A minibinder against an AraC/XylS-type helix-turn-helix domain

The surface this binder covers is a largely hydrophobic stretch of helix, with a short loop at one end, a tryptophan from a second helix at the other, and charged side chains along its rim. It belongs to an HTH araC/xylS-type domain-containing protein from Streptomycetaceae, and the sequence used may be just one domain of that protein. The binder was a helical miniprotein of 94 residues. All structures here were computed rather than measured, so every effect on binding is a prediction.

Target sequence: MQYAFRRHLNTSPLTYLRTVRLDLARRQLLAAAAASTTITEVAARWGFTASHFAALYRRSYGHPPTLDLHTQP

Starting binder: MTEMEKAIVEYFRKNRGNIEKLFAAPPSPEKKARVFEMVKMLIIGEAEAPPGEPRKKELLQKLQEYLAILFMAPPEKHPGLLAGFYAALDKLAQ

Modelled complex:
């Protein structure tokens, strides 16, 4: 499963690039100081709109990006 | 140029022959890993690009697209894609 299905998910150059950007965004969220950034700012840095970022993030990691950033709204 | 832009230009220019051989090689975990690291370097460079230089950001995006397409393209497409990649790299280095 993991390798055969992942190959299908990586058949598009745009999908591949999106995966790399999402990984970088997640690394930034996990490393950020609690009040130093927002989901919107992280998404924008790596080339996402906030709404598309949240949807893609949840699909890829199984939880919303707010769980990886300890920031109060 | 930022330090990251200088490192990018230097890396790809210095390693041109090895990069061409890499894409010509059959699929392997090593090829996947090396392409992934090159794409990450370009994305980080784009994120670090100064706000007053939108052309630099656009060129870094083109470089990423060329690598992603090269990774998935059949070998007969490689010479044109590599030529396009290095033309964009030369513009980045201006």
């Amino acid at each position: 499963m993991q390798y055969a299905f992942r190959r299908h998910l990586n058949t598009s150059p745009l999908t591949y690039l999106r995966t790399v950007r999402l990984d970088l965004a997640r690394r930034q969220l996990l490393a950020a100081a609690a009040a130093s950034t927002t989901i919107t700012e992280v998404a924008a840095r790596w080339g996402f709109t906030a709404s598309h970022f949240a949807a893609l993030y949840r699909r890829s990691y199984g939880h919303p990006p707010t769980l990886d950033l300890h920031t109060q709204p | 140029m930022t330090e990251m832009e200088k490192a990018i230009v230097e890396y790809f220019r210095k390693n041109r022959g090895n990069i061409e051989k890499l894409f010509a090689a059959p699929p392997s975990p090593e090829k996947k890993a090396r392409v992934f690291e090159m794409v990450k370097m370009l994305i980080i460079g784009e994120a670090e690009a100064p706000p007053g230089e939108p052309r630099k950001k656009e060129l870094l995006q083109k470089l990423q697209e060329y690598l992603a397409i090269l990774f998935m393209a059949p070998p007969e497409k490689h010479p044109g894609l590599l030529a396009g990649f290095y033309a964009a790299l030369d513009k980045l280095a201006q």

In the starting model, the binder's second helix laid Phe36, Val39, Lys40, Ile43, Ile44 and Ala47 along a strip formed by target Tyr16, Val20, Leu24 and Trp46. Its third helix set Ala68, Ile69 and Met72 around target Pro13. Binder Glu46 and Gln64 both made polar contacts with target Arg21. A script chose the substitutions, and each mutant was made from the best design so far and compared with it.

The first mutant was A93G, in the binder's fourth helix, where the alanine had no persistent contact with the target. The change was predicted to be neutral for binding, and it was not kept. Glycine made no contact either, although binder Lys40 lost its contact with target Val20. Glycine usually destabilizes a helix, but so near the chain's end that probably mattered little.

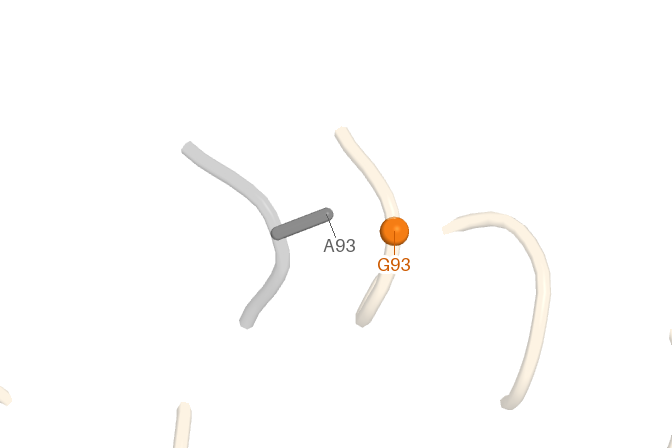
A93G, with no target residue near enough to draw; in the close-ups the old side chain is gray, the new one orange and target residues blue. Only one of the repeated predictions is pictured each time, with dashes for its possible hydrogen bonds; the text counts only contacts that most of the models share.

Next came I44V with Q64Y. Ile44, in the second helix, rested on target Leu24, while Gln64, in the third, lay against target Leu17 and hydrogen-bonded to Arg21. The pair weakened the predicted interaction and was dropped. Valine still reached Leu24 and tyrosine still met Leu17, but the hydrogen bond was gone. That loss is a plausible cause, though the shorter side chain at 44 could have contributed.

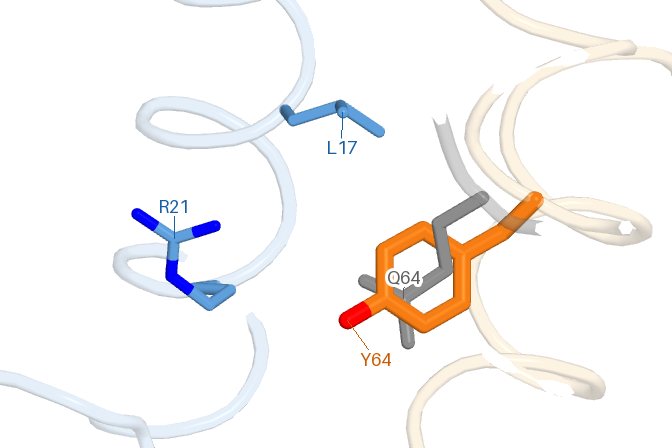
Q64Y with target Leu17 and Arg21.

A68W replaced a third-helix alanine that sat against target Pro13 and Leu17. This mutant showed a large loss in predicted affinity and was discarded. It could not be placed reliably on the target. The helices appear to approach closely here, leaving room for a methyl group but hardly for an indole.

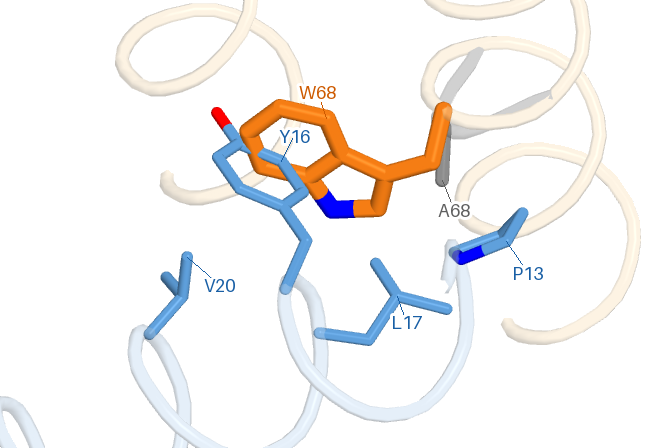
A68W laid onto the earlier design's pose, with target Pro13, Tyr16, Leu17 and Val20.

V39I lengthened a second-helix side chain that touched target Tyr16 and Val20. Predicted binding went down, and the starting design stayed in place. The model gave no trustworthy arrangement of the complex. Since isoleucine is only one carbon larger than valine, I suspect the site had no space to spare.

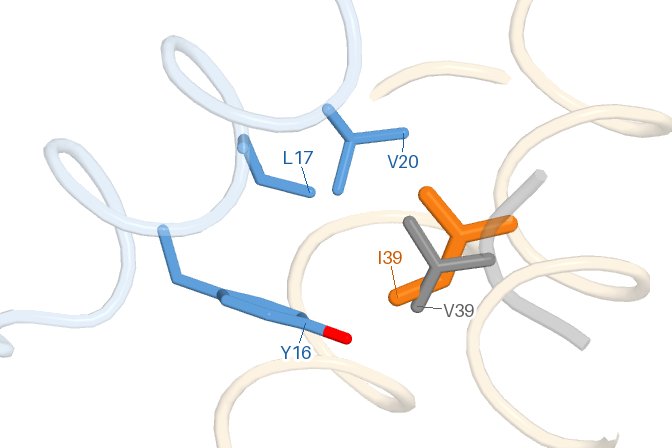
V39I with target Tyr16, Leu17 and Val20.

M72F altered the third-helix methionine that lay across target Thr11, Ser12, Pro13 and Tyr16. It helped binding in the model, and this mutant became the best design so far. Phenylalanine contacted Ser12, Pro13 and Tyr16, so it did not spread over more of the target. More likely its flat, rigid ring fitted the proline and tyrosine better than a flexible methionine had.

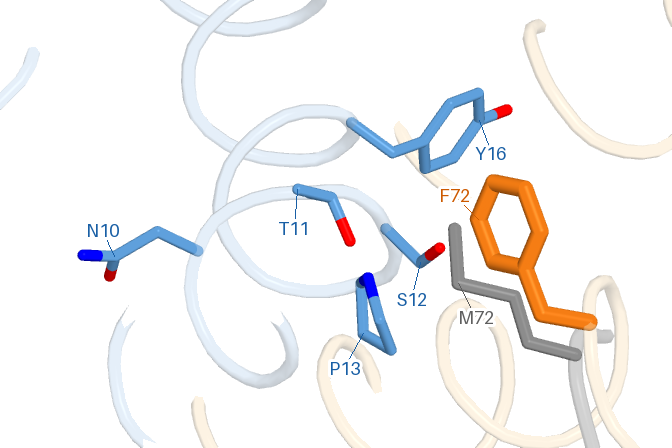
M72F with target Asn10, Thr11, Ser12, Pro13 and Tyr16.

On that background, A47Y was combined with F72M. Binder Ala47 met target Arg45 and Trp46 at one end of the interface, and Phe72 covered Ser12, Pro13 and Tyr16 at the other. The change hurt predicted binding badly and was rejected, with no dependable docking to inspect. Restoring methionine presumably gave back the earlier gain. The starting design had docked with that methionine, however, which suggests that tyrosine at 47 also crowded the target.

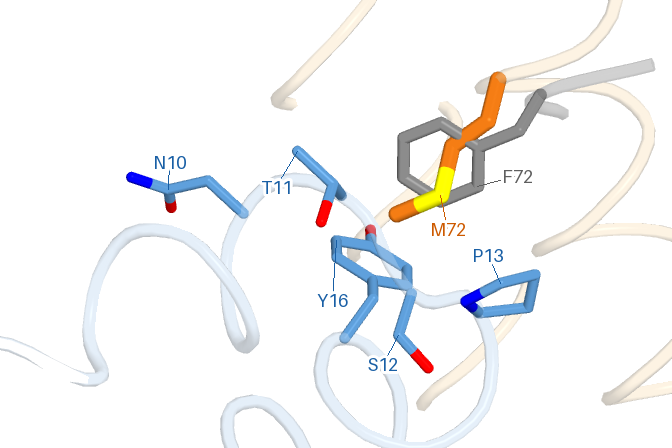
F72M with target Asn10, Thr11, Ser12, Pro13 and Tyr16.

K40H changed a second-helix lysine that, in the current model, lay on target Leu24 and formed a salt bridge with Asp23, close to the like charge of Arg27. It greatly weakened the predicted interaction, so lysine stayed. Histidine touched Val20, Asp23 and Leu24 and hydrogen-bonded to Asp23, and binder Glu48 gained a salt bridge to target Arg45. These contacts look respectable and do not readily explain the drop. Perhaps a short, mostly uncharged ring was a poor replacement for a flexible cation.

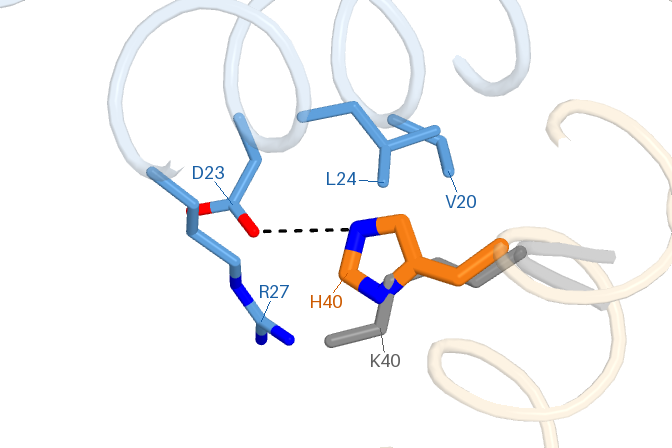
K40H with target Val20, Asp23, Leu24 and Arg27.

K32F put an aromatic ring in the second helix where lysine had made no lasting contact with the target. The computed result was a large loss in affinity, and the mutant was set aside. No convincing complex emerged, and the contacts offer no explanation.

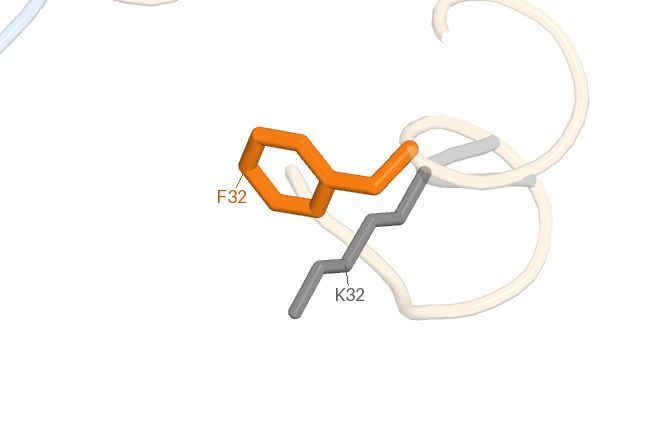
K32F laid onto the earlier design's pose, with no target residue near enough to draw.

I69S and F71H were made together in the third helix. Ile69 leaned on target Pro13, whereas Phe71 had no regular contact with the target. Predicted binding moved upward, and the double mutant became the best design so far. Ser69 only grazed Pro13, but His71 now lay against target Tyr16. Histidine may offer that tyrosine a more suitable, partly polar ring, or serine may have let the helix settle differently. Neither substitution was tested alone, so the credit belongs to the pair.

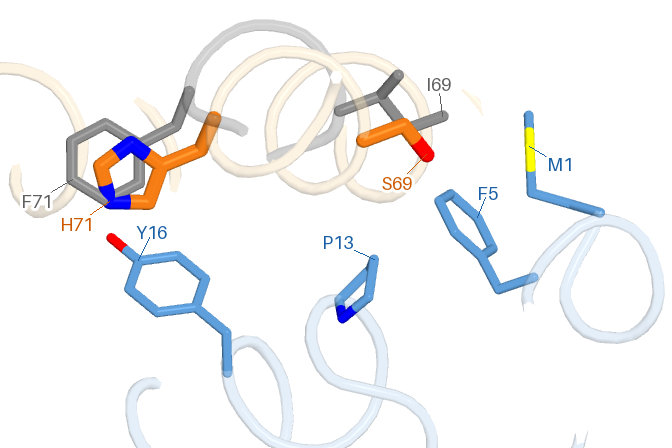
I69S and F71H with target Met1, Phe5, Pro13 and Tyr16.

P27E fell in a binder loop, where the proline did not consistently touch the target. It neither helped nor hurt modelled binding and was not retained. The glutamate found no steady partner, so the added charge apparently had little to act on.

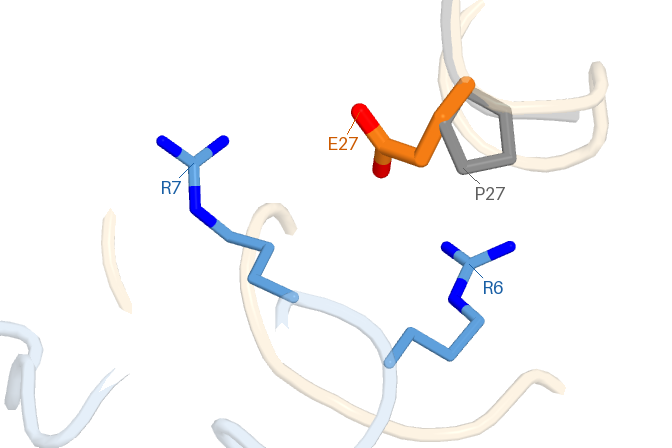
P27E with target Arg6 and Arg7, the old binder laid onto the new pose.

V39R returned to the binder valine lying against target Tyr16 and Val20. The change was predicted to hurt binding severely, and it was discarded. The binder no longer had a well-defined position on the target. Arginine would bring both bulk and charge into a hydrophobic site that had already seemed too tight for isoleucine.

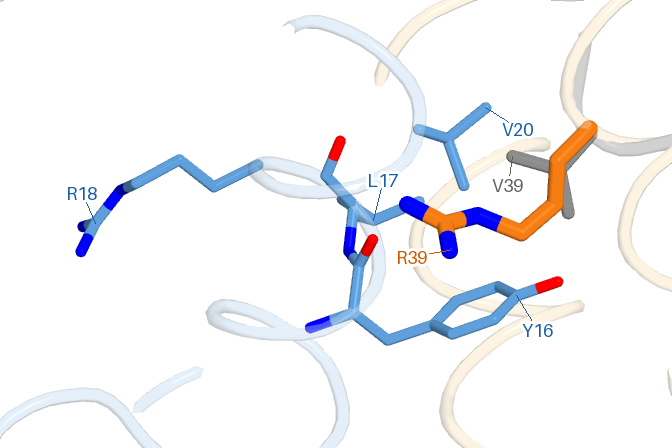
V39R laid onto the earlier design's pose, with target Tyr16, Leu17, Arg18 and Val20.

E65I replaced a third-helix glutamate that just brushed target Leu17. It left the predicted interaction essentially alone and was not adopted. Isoleucine made the same glancing contact, while binder Val35 lost its contact with target Tyr16. Position 65 seemed too peripheral for a hydrophobic side chain to bury much surface.

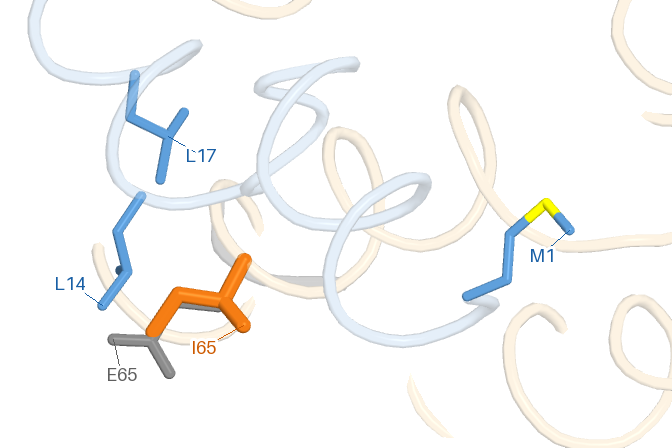
E65I with target Met1, Leu14 and Leu17.

K32N was paired with K40R. In this background, binder Lys32 skimmed target Tyr16, and Lys40 lay over Val20 and Leu24 near Arg27. The mutant showed no real change in computed affinity, so both lysines remained. Each new residue reproduced the contacts of the old one. Barring effects that cancelled, arginine preserved the length and charge that histidine had lacked at 40, and a polar residue was acceptable at 32 where phenylalanine had not been.

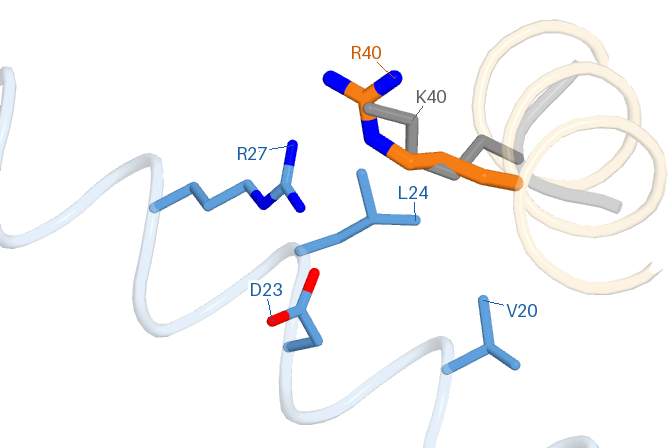
K40R with target Val20, Asp23, Leu24 and Arg27.

V35A trimmed a second-helix valine that rested against target Tyr16. Predicted binding fell sharply, and valine was kept. Alanine scarcely reached the tyrosine, and the hydrogen bond from the backbone of binder Phe36 to Tyr16 disappeared. The valine may have helped hold the ring in position for that bond. Its contact had faded harmlessly in E65I, though, so it may also support the binder's own structure.

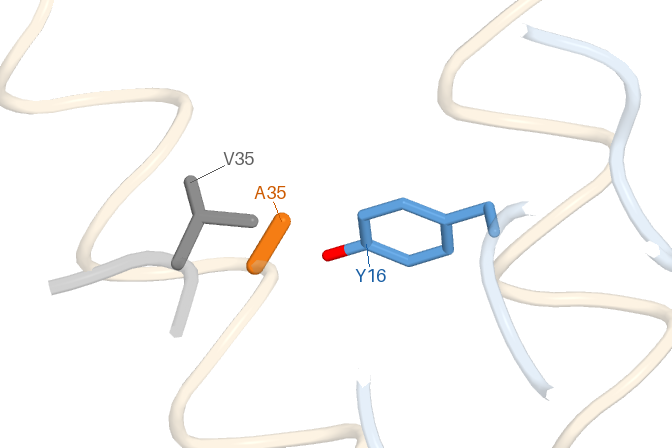
V35A with target Tyr16.

E65V revisited the binder glutamate at the edge of target Leu17. It neither helped nor hurt predicted binding, and glutamate stayed. Valine lightly touched target Leu14 and Leu17 without settling firmly on either. As with isoleucine, the position appeared largely indifferent to the exchange.

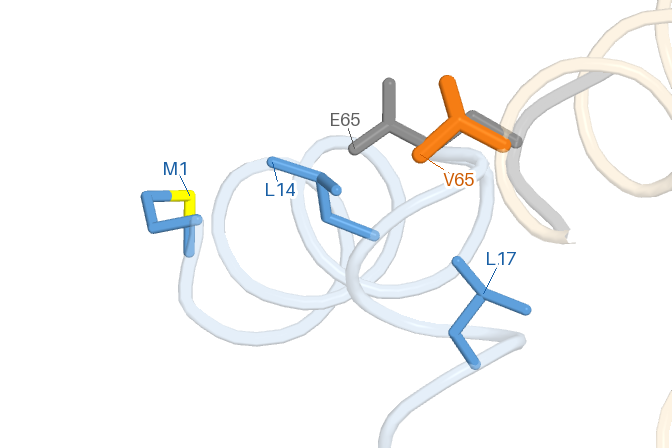
E65V with target Met1, Leu14 and Leu17.

K40Y replaced the binder lysine spanning target Val20 and Leu24 beside Arg27. The change hurt modelled binding heavily and was dropped. The complex could not be modelled with any certainty. Taken with the histidine and arginine results, this suggests a need for a long, flexible, positive side chain, which can lie across the hydrophobic residues and end near target Asp23. Removing the like charge next to Arg27 was evidently not enough to compensate.

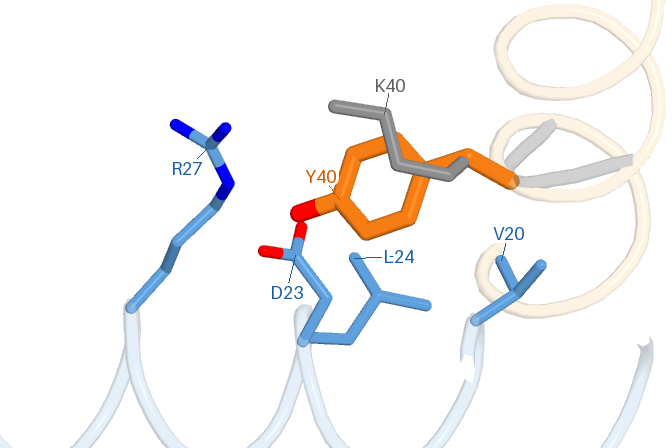
K40Y laid onto the earlier design's pose, with target Val20, Asp23, Leu24 and Arg27.

V39A shortened the binder valine that contacted target Tyr16 and Val20. It strengthened the predicted interaction, and this mutant became the best design so far. Alanine kept the contact with Val20 and gave up the one with Tyr16. With isoleucine and arginine both unfavorable, the simplest reading is that even valine was somewhat large, and that a methyl group let the surrounding residues seat more comfortably.

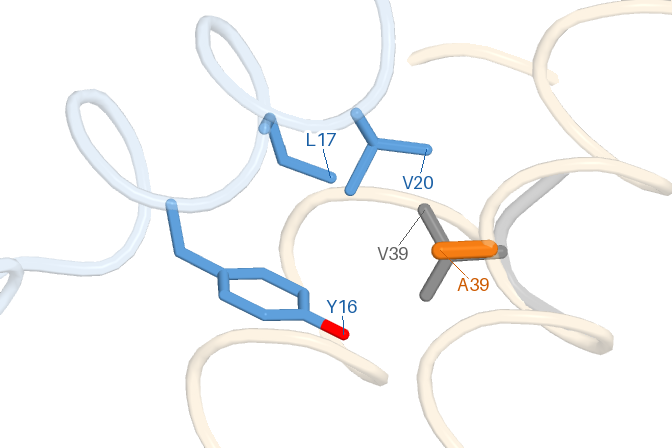
V39A with target Tyr16, Leu17 and Val20.

A68W was then combined with H71M. Binder Ala68 still sat against target Pro13 and Leu17, and His71 against Tyr16. The mutant suffered a large loss in predicted affinity and was not kept. No reliable binding arrangement was found. Tryptophan at 68 had done similar damage by itself in the starting design, so crowding there could account for the result, and the effect of methionine at 71 remains unknown.

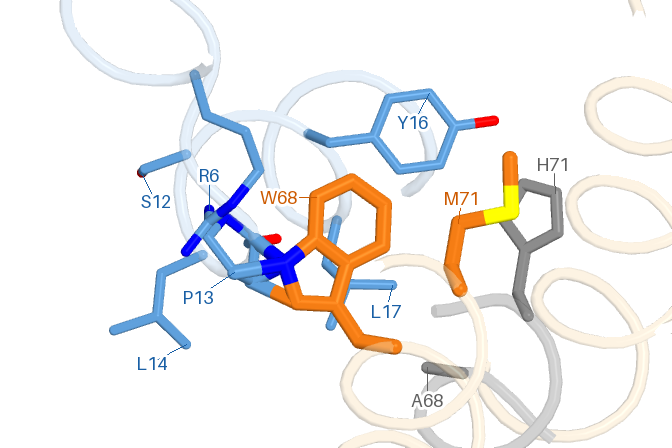
A68W and H71M with target Arg6, Ser12, Pro13, Leu14, Tyr16 and Leu17.

The best design overall carried V39A, I69S, F71H and M72F. Its predicted binding was far better than that of the starting design, and its interface was modelled with confidence.

Final binder: MTEMEKAIVEYFRKNRGNIEKLFAAPPSPEKKARVFEMAKMLIIGEAEAPPGEPRKKELLQKLQEYLASLHFAPPEKHPGLLAGFYAALDKLAQ

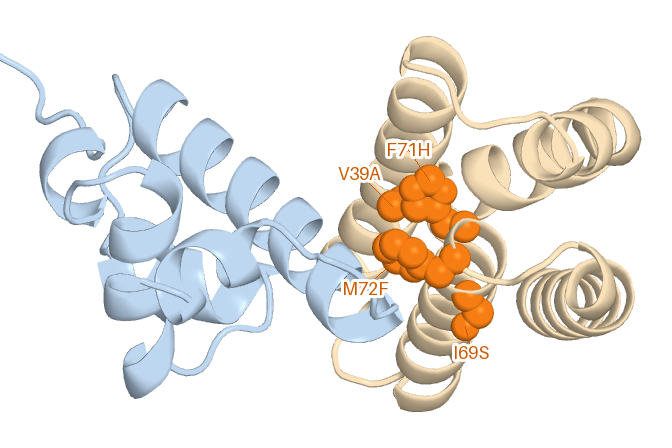
The final complex, with the target pale blue, the binder pale orange and the side chains that differ from the start shown as orange spheres.

The predictions favor a binder that surrounds target Tyr16 without crowding the helix that carries it. In the final model, binder Val35, Phe36, His71 and Phe72 all met that tyrosine, and the Phe36 backbone hydrogen-bonded to it. Position 35 did better with valine than with alanine. Position 72 favored an aromatic ring, which in that model covered target Asn10 through Pro13, and histidine at 71 was favored together with serine at 69. Where the helices come closest, the models preferred alanine: at 39 against target Val20, at 68 against Pro13 and Leu17, and probably at 47 against Arg45 and Trp46.

Farther along, binder Ile43 and Ile44 covered target Leu24 and Trp46, while Glu46 and Gln64 provided a salt bridge and a hydrogen bond to target Arg21. These look worth preserving, although none was varied on its own. Position 40 favored lysine or arginine, and positions 27, 65 and 93 made little difference with the residues tried. The predictions argue against added bulk at 39, 68 and probably 47, against a ring at 40 or phenylalanine at 32, and against trimming Val35.